# Tuning a nanobody against archease

The target is archease from an unclassified Desulfuromonas, possibly a single domain of it: MAASDRQPGECDGSAVGGDRPPDRDGFRLLEHTADMGIEATAASREALFVQAARGLLAVLGGGPGPGAVEQVVPMELDCDDLEELLVWWLNEVLHLVQGRGRWPQAILLEKVEDGSLRGRIAVRGMTDQQDRPQREVKAVTYHQLCVRRTRQGWLARVYLDL

The starting nanobody, numbered sequentially rather than by an antibody scheme: QVQLVESGGGLVQAGGSLRLSCAASGRYFSRYVFAWFRQAPGKEREFVAAVLSKGDTKYADSVKGRFTISRDNAKNTVFLQMNSLKPEDTAVYYCAATHNLAGVDEPETYAYWGQGTQVTVSS

The two are predicted to dock like this:
Amino acid sequence: MAASDRQPGECDGSAVGGDRPPDRDGFRLLEHTADMGIEATAASREALFVQAARGLLAVLGGGPGPGAVEQVVPMELDCDDLEELLVWWLNEVLHLVQGRGRWPQAILLEKVEDGSLRGRIAVRGMTDQQDRPQREVKAVTYHQLCVRRTRQGWLARVYLDL
Amino acid sequence: QVQLVESGGGLVQAGGSLRLSCAASGRYFSRYVFAWFRQAPGKEREFVAAVLSKGDTKYADSVKGRFTISRDNAKNTVFLQMNSLKPEDTAVYYCAATHNLAGVDEPETYAYWGQGTQVTVSS
Repeated sequence: MAASDRQPGECDGSAVGGDRPPDRDGFRLLEHTADMGIEATAASREALFVQAARGLLAVLGGGPGPGAVEQVVPMELDCDDLEELLVWWLNEVLHLVQGRGRWPQAILLEKVEDGSLRGRIAVRGMTDQQDRPQREVKAVTYHQLCVRRTRQGWLARVYLDL
Repeated sequence: QVQLVESGGGLVQAGGSLRLSCAASGRYFSRYVFAWFRQAPGKEREFVAAVLSKGDTKYADSVKGRFTISRDNAKNTVFLQMNSLKPEDTAVYYCAATHNLAGVDEPETYAYWGQGTQVTVSS
């Protein structure tokens, strides 16, 4: 069965590590020898996507300190479901950093629905060598991908190909 | 990840036509926005046309009515039909792809690019 392999908001909780998610907005890294996962929690879908992106930035490492915004990048995605949307969102954030050399300083997601996202990303350049990412991420994958409602809001789990 | 390879460029007289093709390899062809950009010597890369994942199109004012972008999801190919060509259309034409529906006329929106194909329109 190669079609959609999950209902929105459903996952079995089979991620390595097995720790329960925190009760507040945040993320934690799920570390492996070759692969890295991000587990994010938040009160809303918008905040969840921000926390997942912050997790990705933490995996990449580096980034300039706070300062003047150089550009505001508009973002609009439309796909089939919330899990696919998360993967597309994170791959767009990855492109900003690795492809465009821009570091997200602030992320404002105005609307996140089951298959659509609209927002803006305030970015800065990475001109100094210490600002550059410390790690390459090849892709954000669908491996064990999970986005689900919780009693306190939302949880997402996503794995990266390093 | 998607790889893009353009073809169909060449030399053509003003008033003539060319059809550019962009073969895409990789997964999820039907879910990308595809665009053509062009760059003439000494100029910045400029937007030509885009076709969104659901089929909507956008054109630069300078090519409206003369150029038609299309996609064939079964063949993983994007086309640019260029009619009524002018010497001002002379440029290297690039195929590009993104998932982002915002800013489709901006080159920095696009994560994936082809190598380009030369179009030369003689007077």

All structures and binding effects here are computed estimates that only experiments could confirm.

## Along the target's strand and helices

Problem: In trial 1, is the Tyr32→Leu, Leu101→Asn variant predicted to be a stronger binder than the starting design?

Solution: Yes, stronger, and it becomes the incumbent. In CDR1, Tyr32 had no stable contact, whereas leucine rests against the target's Trp88, a natural partner for a greasy side chain. In CDR3, Asn101 keeps leucine's backbone hydrogen bond to the target's Glu76. The new nonpolar contact may help, but the two mutations share the credit.

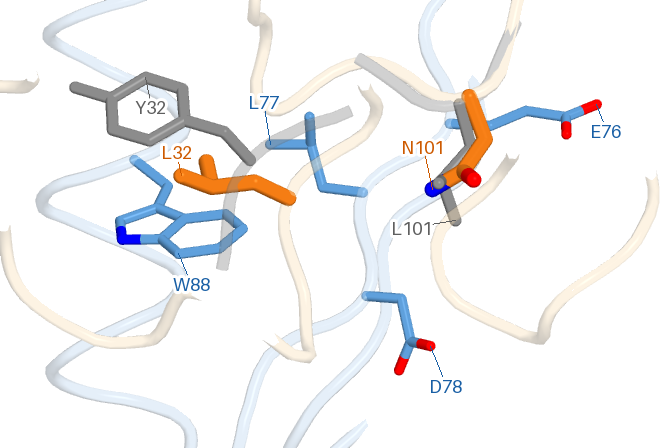
Tyr32→Leu and Leu101→Asn near the target's Glu76, Asp78 and Trp88, with old side chains gray, new ones orange and target residues blue. Only one of the repeated predictions is pictured each time, with dashes for its possible hydrogen bonds; the text follows the consensus of the predictions, so the two can differ.

Problem: In trial 2, if the incumbent carried Lys54→Arg and His99→Phe, would its predicted binding get stronger?

Solution: No, it would weaken instead. Arg54 in CDR2 forms a salt bridge with the target's Asp78, which lysine only grazed. Phe99 keeps histidine's contact with the target's Trp88 but loses its hydrogen bonds to Glu92. Phenylalanine's ring has no polar atoms to offer a carboxylate, which probably outweighs the new bridge.

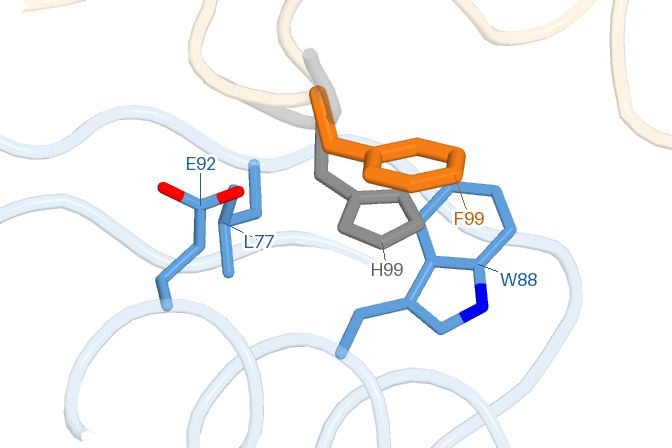
His99→Phe beside the target's Leu77, Trp88 and Glu92.

Problem: In trial 3, would Arg27→Lys, Tyr28→Asn and Tyr110→Trp be worth keeping for predicted binding?

Solution: No, it declines sharply. Lys27 loses arginine's faint touch on the target's Tyr142. Asn28 still hydrogen-bonds to the target's Glu84 but nestles against it less than tyrosine did, and Trp110 remains marginal at the target's His95. The binder's Leu32 and Ser53 also lose contacts, so a general loosening may be responsible.

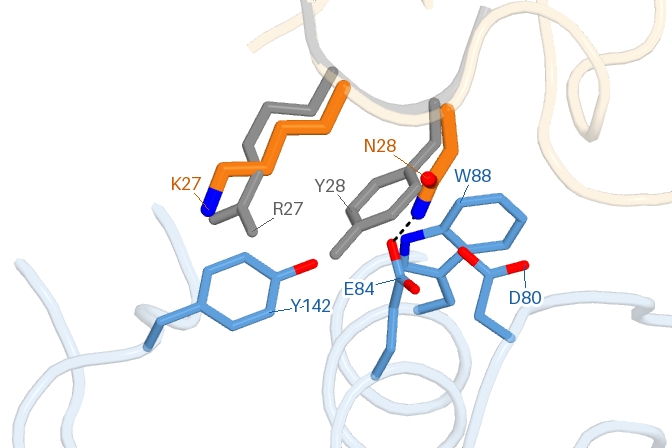
Arg27→Lys and Tyr28→Asn near the target's Glu84, Trp88 and Tyr142.

Problem: In trial 4, do Ser53→Arg and Glu108→Ser strengthen modelled binding?

Solution: No, it gets much weaker. Arg53 turns a hydrogen bond with the target's Asp78 into a salt bridge. Ser108, however, trades glutamate's salt bridge with the target's Arg100 for a hydrogen bond and loses its backbone bond to His95. Removing the negative charge beside that arginine is a plausible cause.

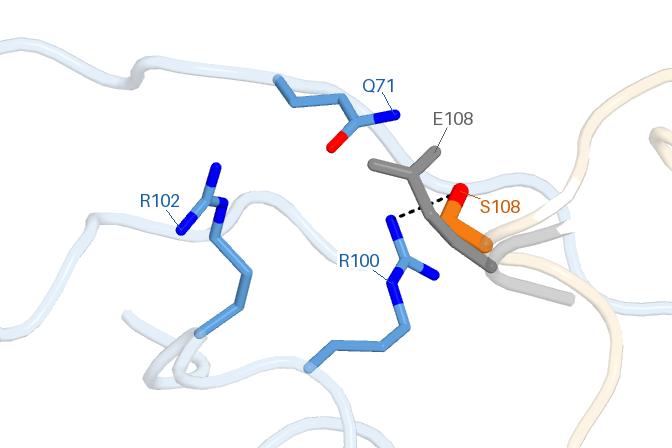
Glu108→Ser near the target's Gln71, Arg100 and Arg102.

## CDR3 beside the target's Pro74 and His95

Problem: In trial 5, is the Gly103→Thr variant predicted to be a stronger binder than the incumbent?

Solution: Yes, stronger, and it takes over as incumbent. Glycine made no lasting contact, while threonine leans on the target's Pro74. This mutation comes alone, so the gain is its own, probably because a small branched side chain covers part of the nonpolar proline ring.

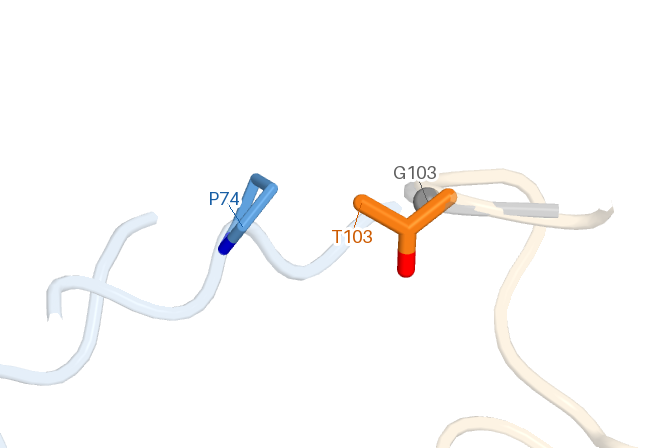
Gly103→Thr next to the target's Pro74.

Problem: In trial 6, if the binder carried Thr109→Gly, would its predicted binding get stronger?

Solution: No, it would weaken. Threonine brushes the target's Glu92, His95 and Arg100, and glycine brushes only the latter two. The binder's Ala102 also slips off the target's Glu76. These small changes do not clearly explain the loss.

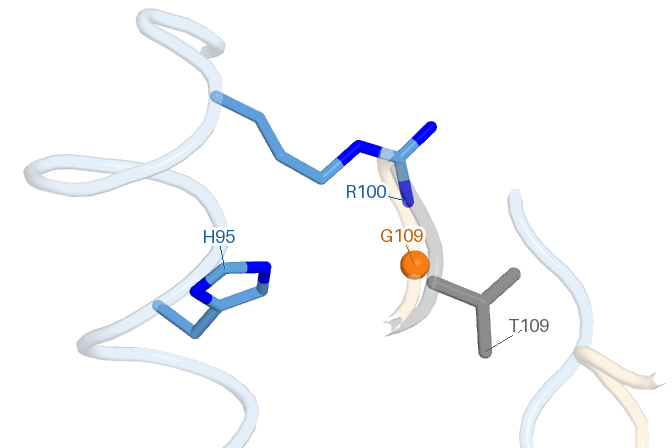
Thr109→Gly near the target's His95 and Arg100.

Problem: In trial 7, would Val33→Pro, Thr109→Gly and Tyr110→Phe together be worth keeping for predicted binding?

Solution: Yes, it improves, and all three enter the incumbent. Position 33 has no settled contact before or after, and Gly109 and Phe110, like their predecessors, only skim the target's helix around His95. Elsewhere, the binder's Asn100 gains contact with the target's Leu77, and Ser53 shifts its hydrogen bond to the backbone of the target's Asp78. The effect may be indirect, through loop shape. Since Gly109 was unfavorable alone, its companions evidently matter.

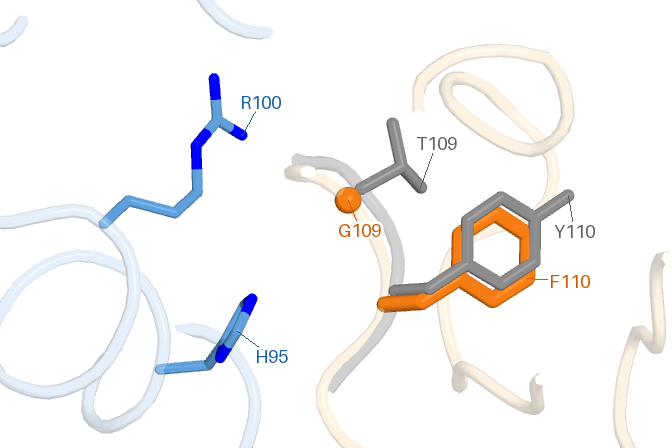
Thr109→Gly and Tyr110→Phe near the target's His95 and Arg100.

## Charged patches and backbone bonds

Problem: In trial 8, do Tyr28→Lys, Thr98→Ile and Ala111→Val strengthen modelled binding?

Solution: No, it gets weaker. Lys28 replaces tyrosine's glancing contacts with a salt bridge to the target's Asp80, and Val111 meets the target's His95 as alanine did. Isoleucine lacks the hydroxyl that let Thr98 hydrogen-bond to the target's Glu92, and that loss may cost more than the bridge returns.

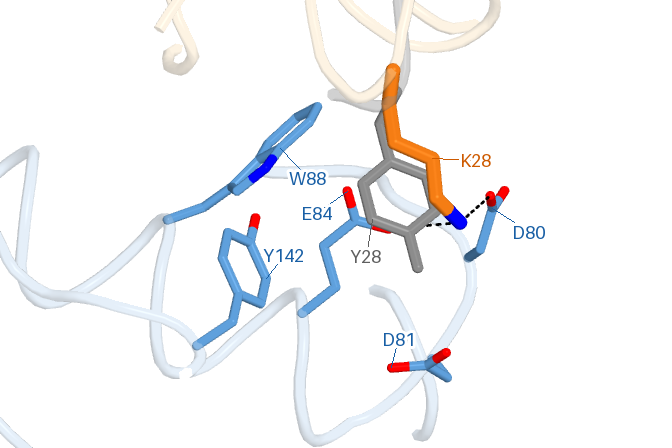
Tyr28→Lys near the target's Asp80, Glu84, Trp88 and Tyr142.

Problem: In trial 9, is the Ser53→Val, Glu108→Lys, Ala111→Pro variant predicted to be a stronger binder than the incumbent?

Solution: No, far weaker. Val53 loses serine's hydrogen bond to the backbone of the target's Asp78. Lys108 puts a positive charge beside the target's Arg100, where glutamate made a salt bridge, while Pro111 preserves the contact with the target's His95. Both lost polar interactions are likely contributors.

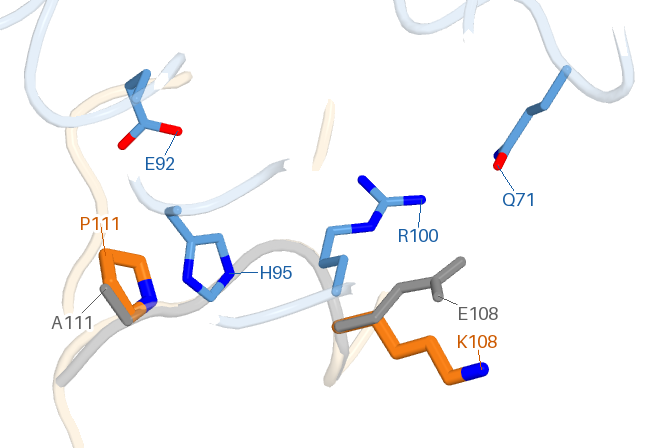
Glu108→Lys and Ala111→Pro near the target's Glu92, His95 and Arg100.

Problem: In trial 10, if the binder carried Asn100→Leu and Thr103→Ile, would its predicted binding get stronger?

Solution: No, it would weaken greatly, and the complex can no longer be modelled with confidence. In the incumbent, Asn100 hydrogen-bonds to the backbone of the target's Pro74 and Glu76 and lies against Met75 and Leu77, while Thr103 sits lightly by the target's Val73 and Pro74. Leucine is about the size of asparagine but has no amide to pair with a strand, making it the likelier cause.

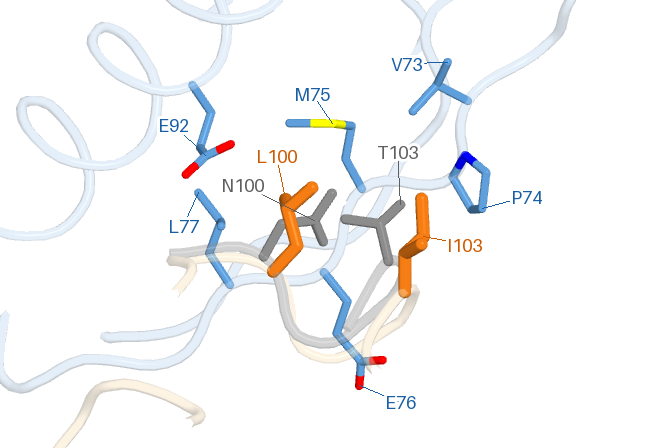
Asn100→Leu and Thr103→Ile along the target's strand from Val73 to Leu77.

Problem: In trial 11, would Arg31→Ser, Ser53→Thr and Thr98→Ser be worth keeping for predicted binding?

Solution: No, it declines steeply. Ser31 still touches the target's Cys79 and Trp88 but loses arginine's salt bridge to Asp80 and hydrogen bond to the Cys79 backbone. Thr53 bonds to the side chain of the target's Asp78 instead of its backbone. Ser98 loses the bond to the target's Glu92 despite keeping a hydroxyl, suggesting that threonine's shape also matters.

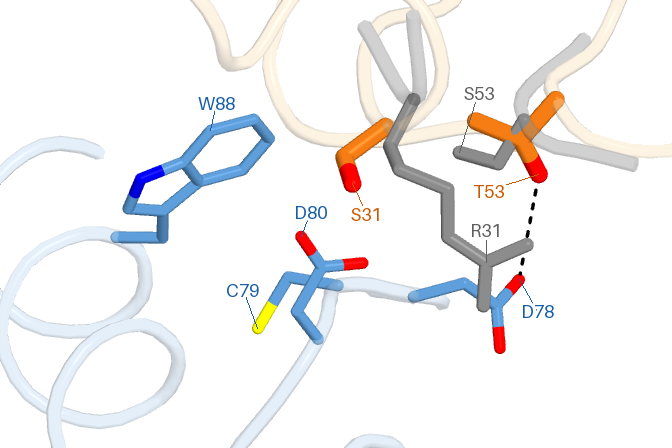
Arg31→Ser and Ser53→Thr near the target's Asp78, Cys79, Asp80 and Trp88.

Problem: In trial 12, do Arg31→Lys, Thr98→Arg and Glu108→Met strengthen modelled binding?

Solution: No, it gets much weaker. Lys31 keeps the charge but leaves the target's Cys79, Asp80 and Trp88 for Tyr142. Arg98 hardly reaches the target's Glu92, threonine's former partner, and neutral Met108 leaves the target's Arg100 for Gly99. Complementary charge apparently falls short without the right geometry.

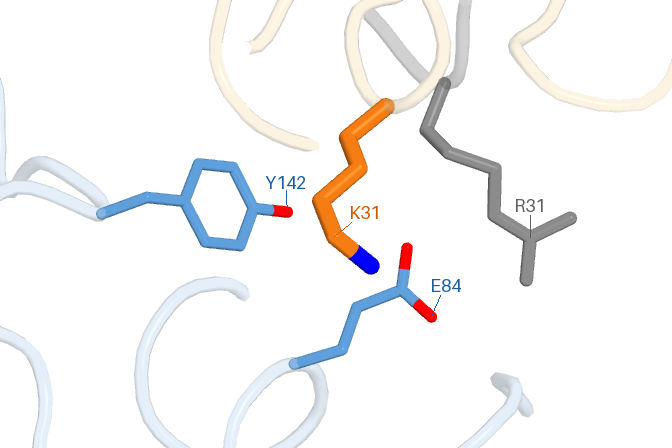
Arg31→Lys near the target's Glu84 and Tyr142, with the old binder laid onto the new pose.

## Around the target's Trp88 and Glu76

Problem: In trial 13, is the Tyr28→Phe, Phe110→Glu variant predicted to be a stronger binder than the incumbent?

Solution: No, weaker. Phe28 sits more firmly against the target's Glu84 and Trp88 than tyrosine did. Glu110 skims the target's His95, as phenylalanine did, but also brings a negative charge near Glu92, which loses its hydrogen bond from the binder's Thr98. Repulsion there could offset the closer aromatic contact.

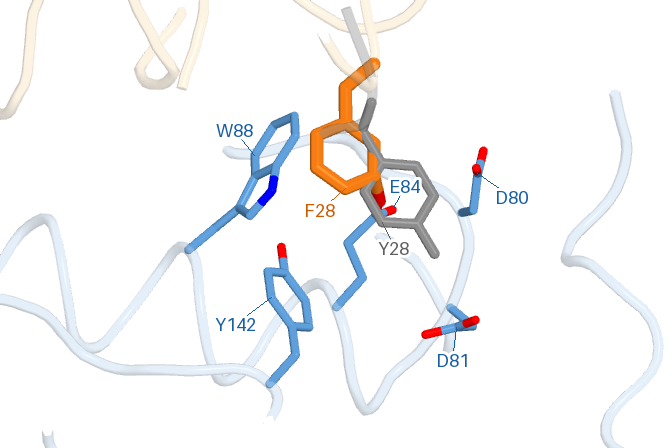
Tyr28→Phe near the target's Glu84, Trp88 and Tyr142.

Problem: In trial 14, if the binder carried Thr98→His and Asn101→His, would its predicted binding get stronger?

Solution: No, it would weaken considerably, and the binder docks differently. His98 loses threonine's bond to the target's Glu92 and finds no stable partner. Asn101 hydrogen-bonded to the target's Glu76 backbone and to Asp78, whereas His101 ends up against Trp88. The rings may fit poorly in the original arrangement, though either could drive the shift.

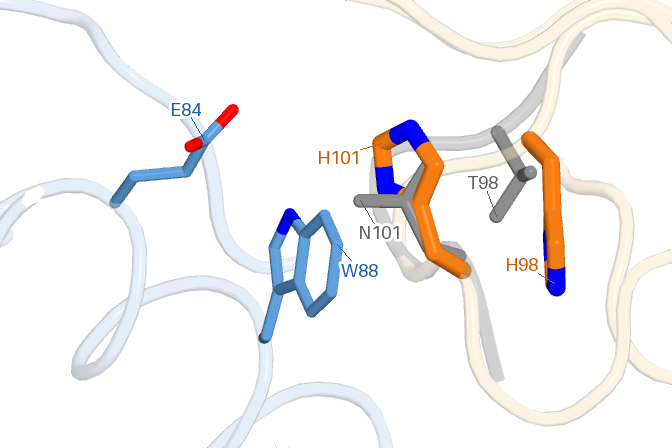
Thr98→His and Asn101→His with the target's Glu84 and Trp88, the old binder laid onto the new pose.

Problem: In trial 15, would Tyr28→Phe, Asn101→Lys and Pro107→Ser be worth keeping for predicted binding?

Solution: No, it declines. Phe28 settles against the target's Glu84 and Tyr142, and position 107 stays out of steady contact. Lys101 keeps the backbone pairing with the target's Glu76 and forms a salt bridge to Asp78, but loses asparagine's side-chain bond to the Glu76 backbone. The binder's Ser53 and Lys54 also pull away from that aspartate, so the bridge may come at their expense.

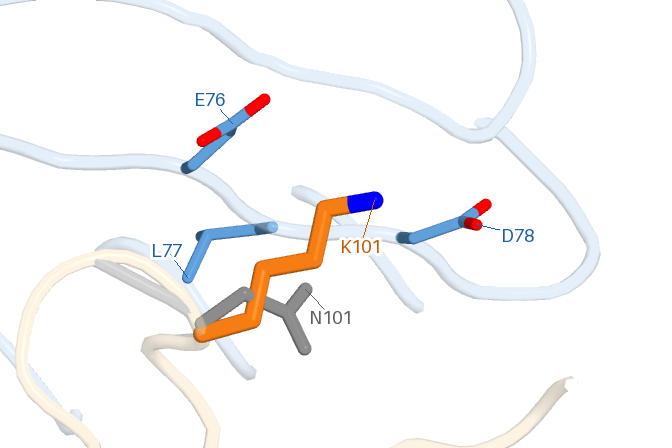
Asn101→Lys beside the target's Glu76, Leu77 and Asp78.

## What this target wants

The best design comes from trial 7 and carries Tyr32→Leu, Val33→Pro, Leu101→Asn, Gly103→Thr, Thr109→Gly and Tyr110→Phe. It is predicted to bind far better than the start, with a confidently modelled interface.

Its sequence: QVQLVESGGGLVQAGGSLRLSCAASGRYFSRLPFAWFRQAPGKEREFVAAVLSKGDTKYADSVKGRFTISRDNAKNTVFLQMNSLKPEDTAVYYCAATHNNATVDEPEGFAYWGQGTQVTVSS

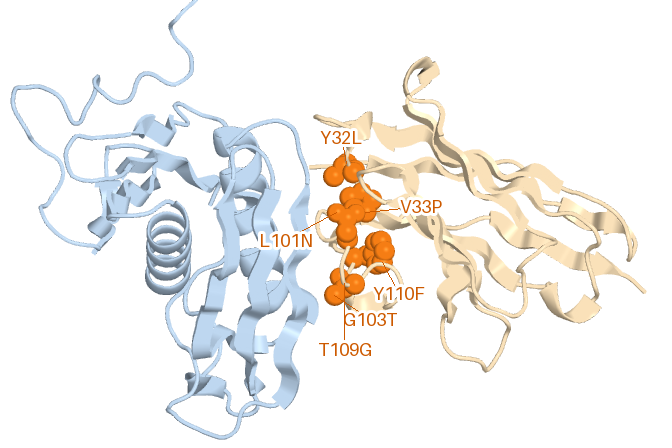
The final complex, with the target pale blue, the binder pale orange and side chains that differ from the start as orange spheres.

Along the target's strand from Pro74 to Asp78, the predictions favor compact hydrogen-bonding side chains: the binder's Asn100, Asn101 and Ser53, with Thr103 beside the proline. On the target's helix, they favor the binder's nonpolar Leu32 against Trp88 and polar Thr98 and His99 facing Glu92. At either side, the binder's Arg31 pairs with the target's Asp80, and the binder's Glu108 with the target's Arg100.

The predictions disfavor making the hydrogen-bonding positions greasy or bulky, replacing Arg31 even with lysine, and removing the charge at position 108. New salt bridges to the target's Asp78 or Asp80 never rescue a variant that gives up established polar contacts. Most mutations come in groups, so these preferences are inferences, and only Gly103→Thr shows a predicted benefit on its own.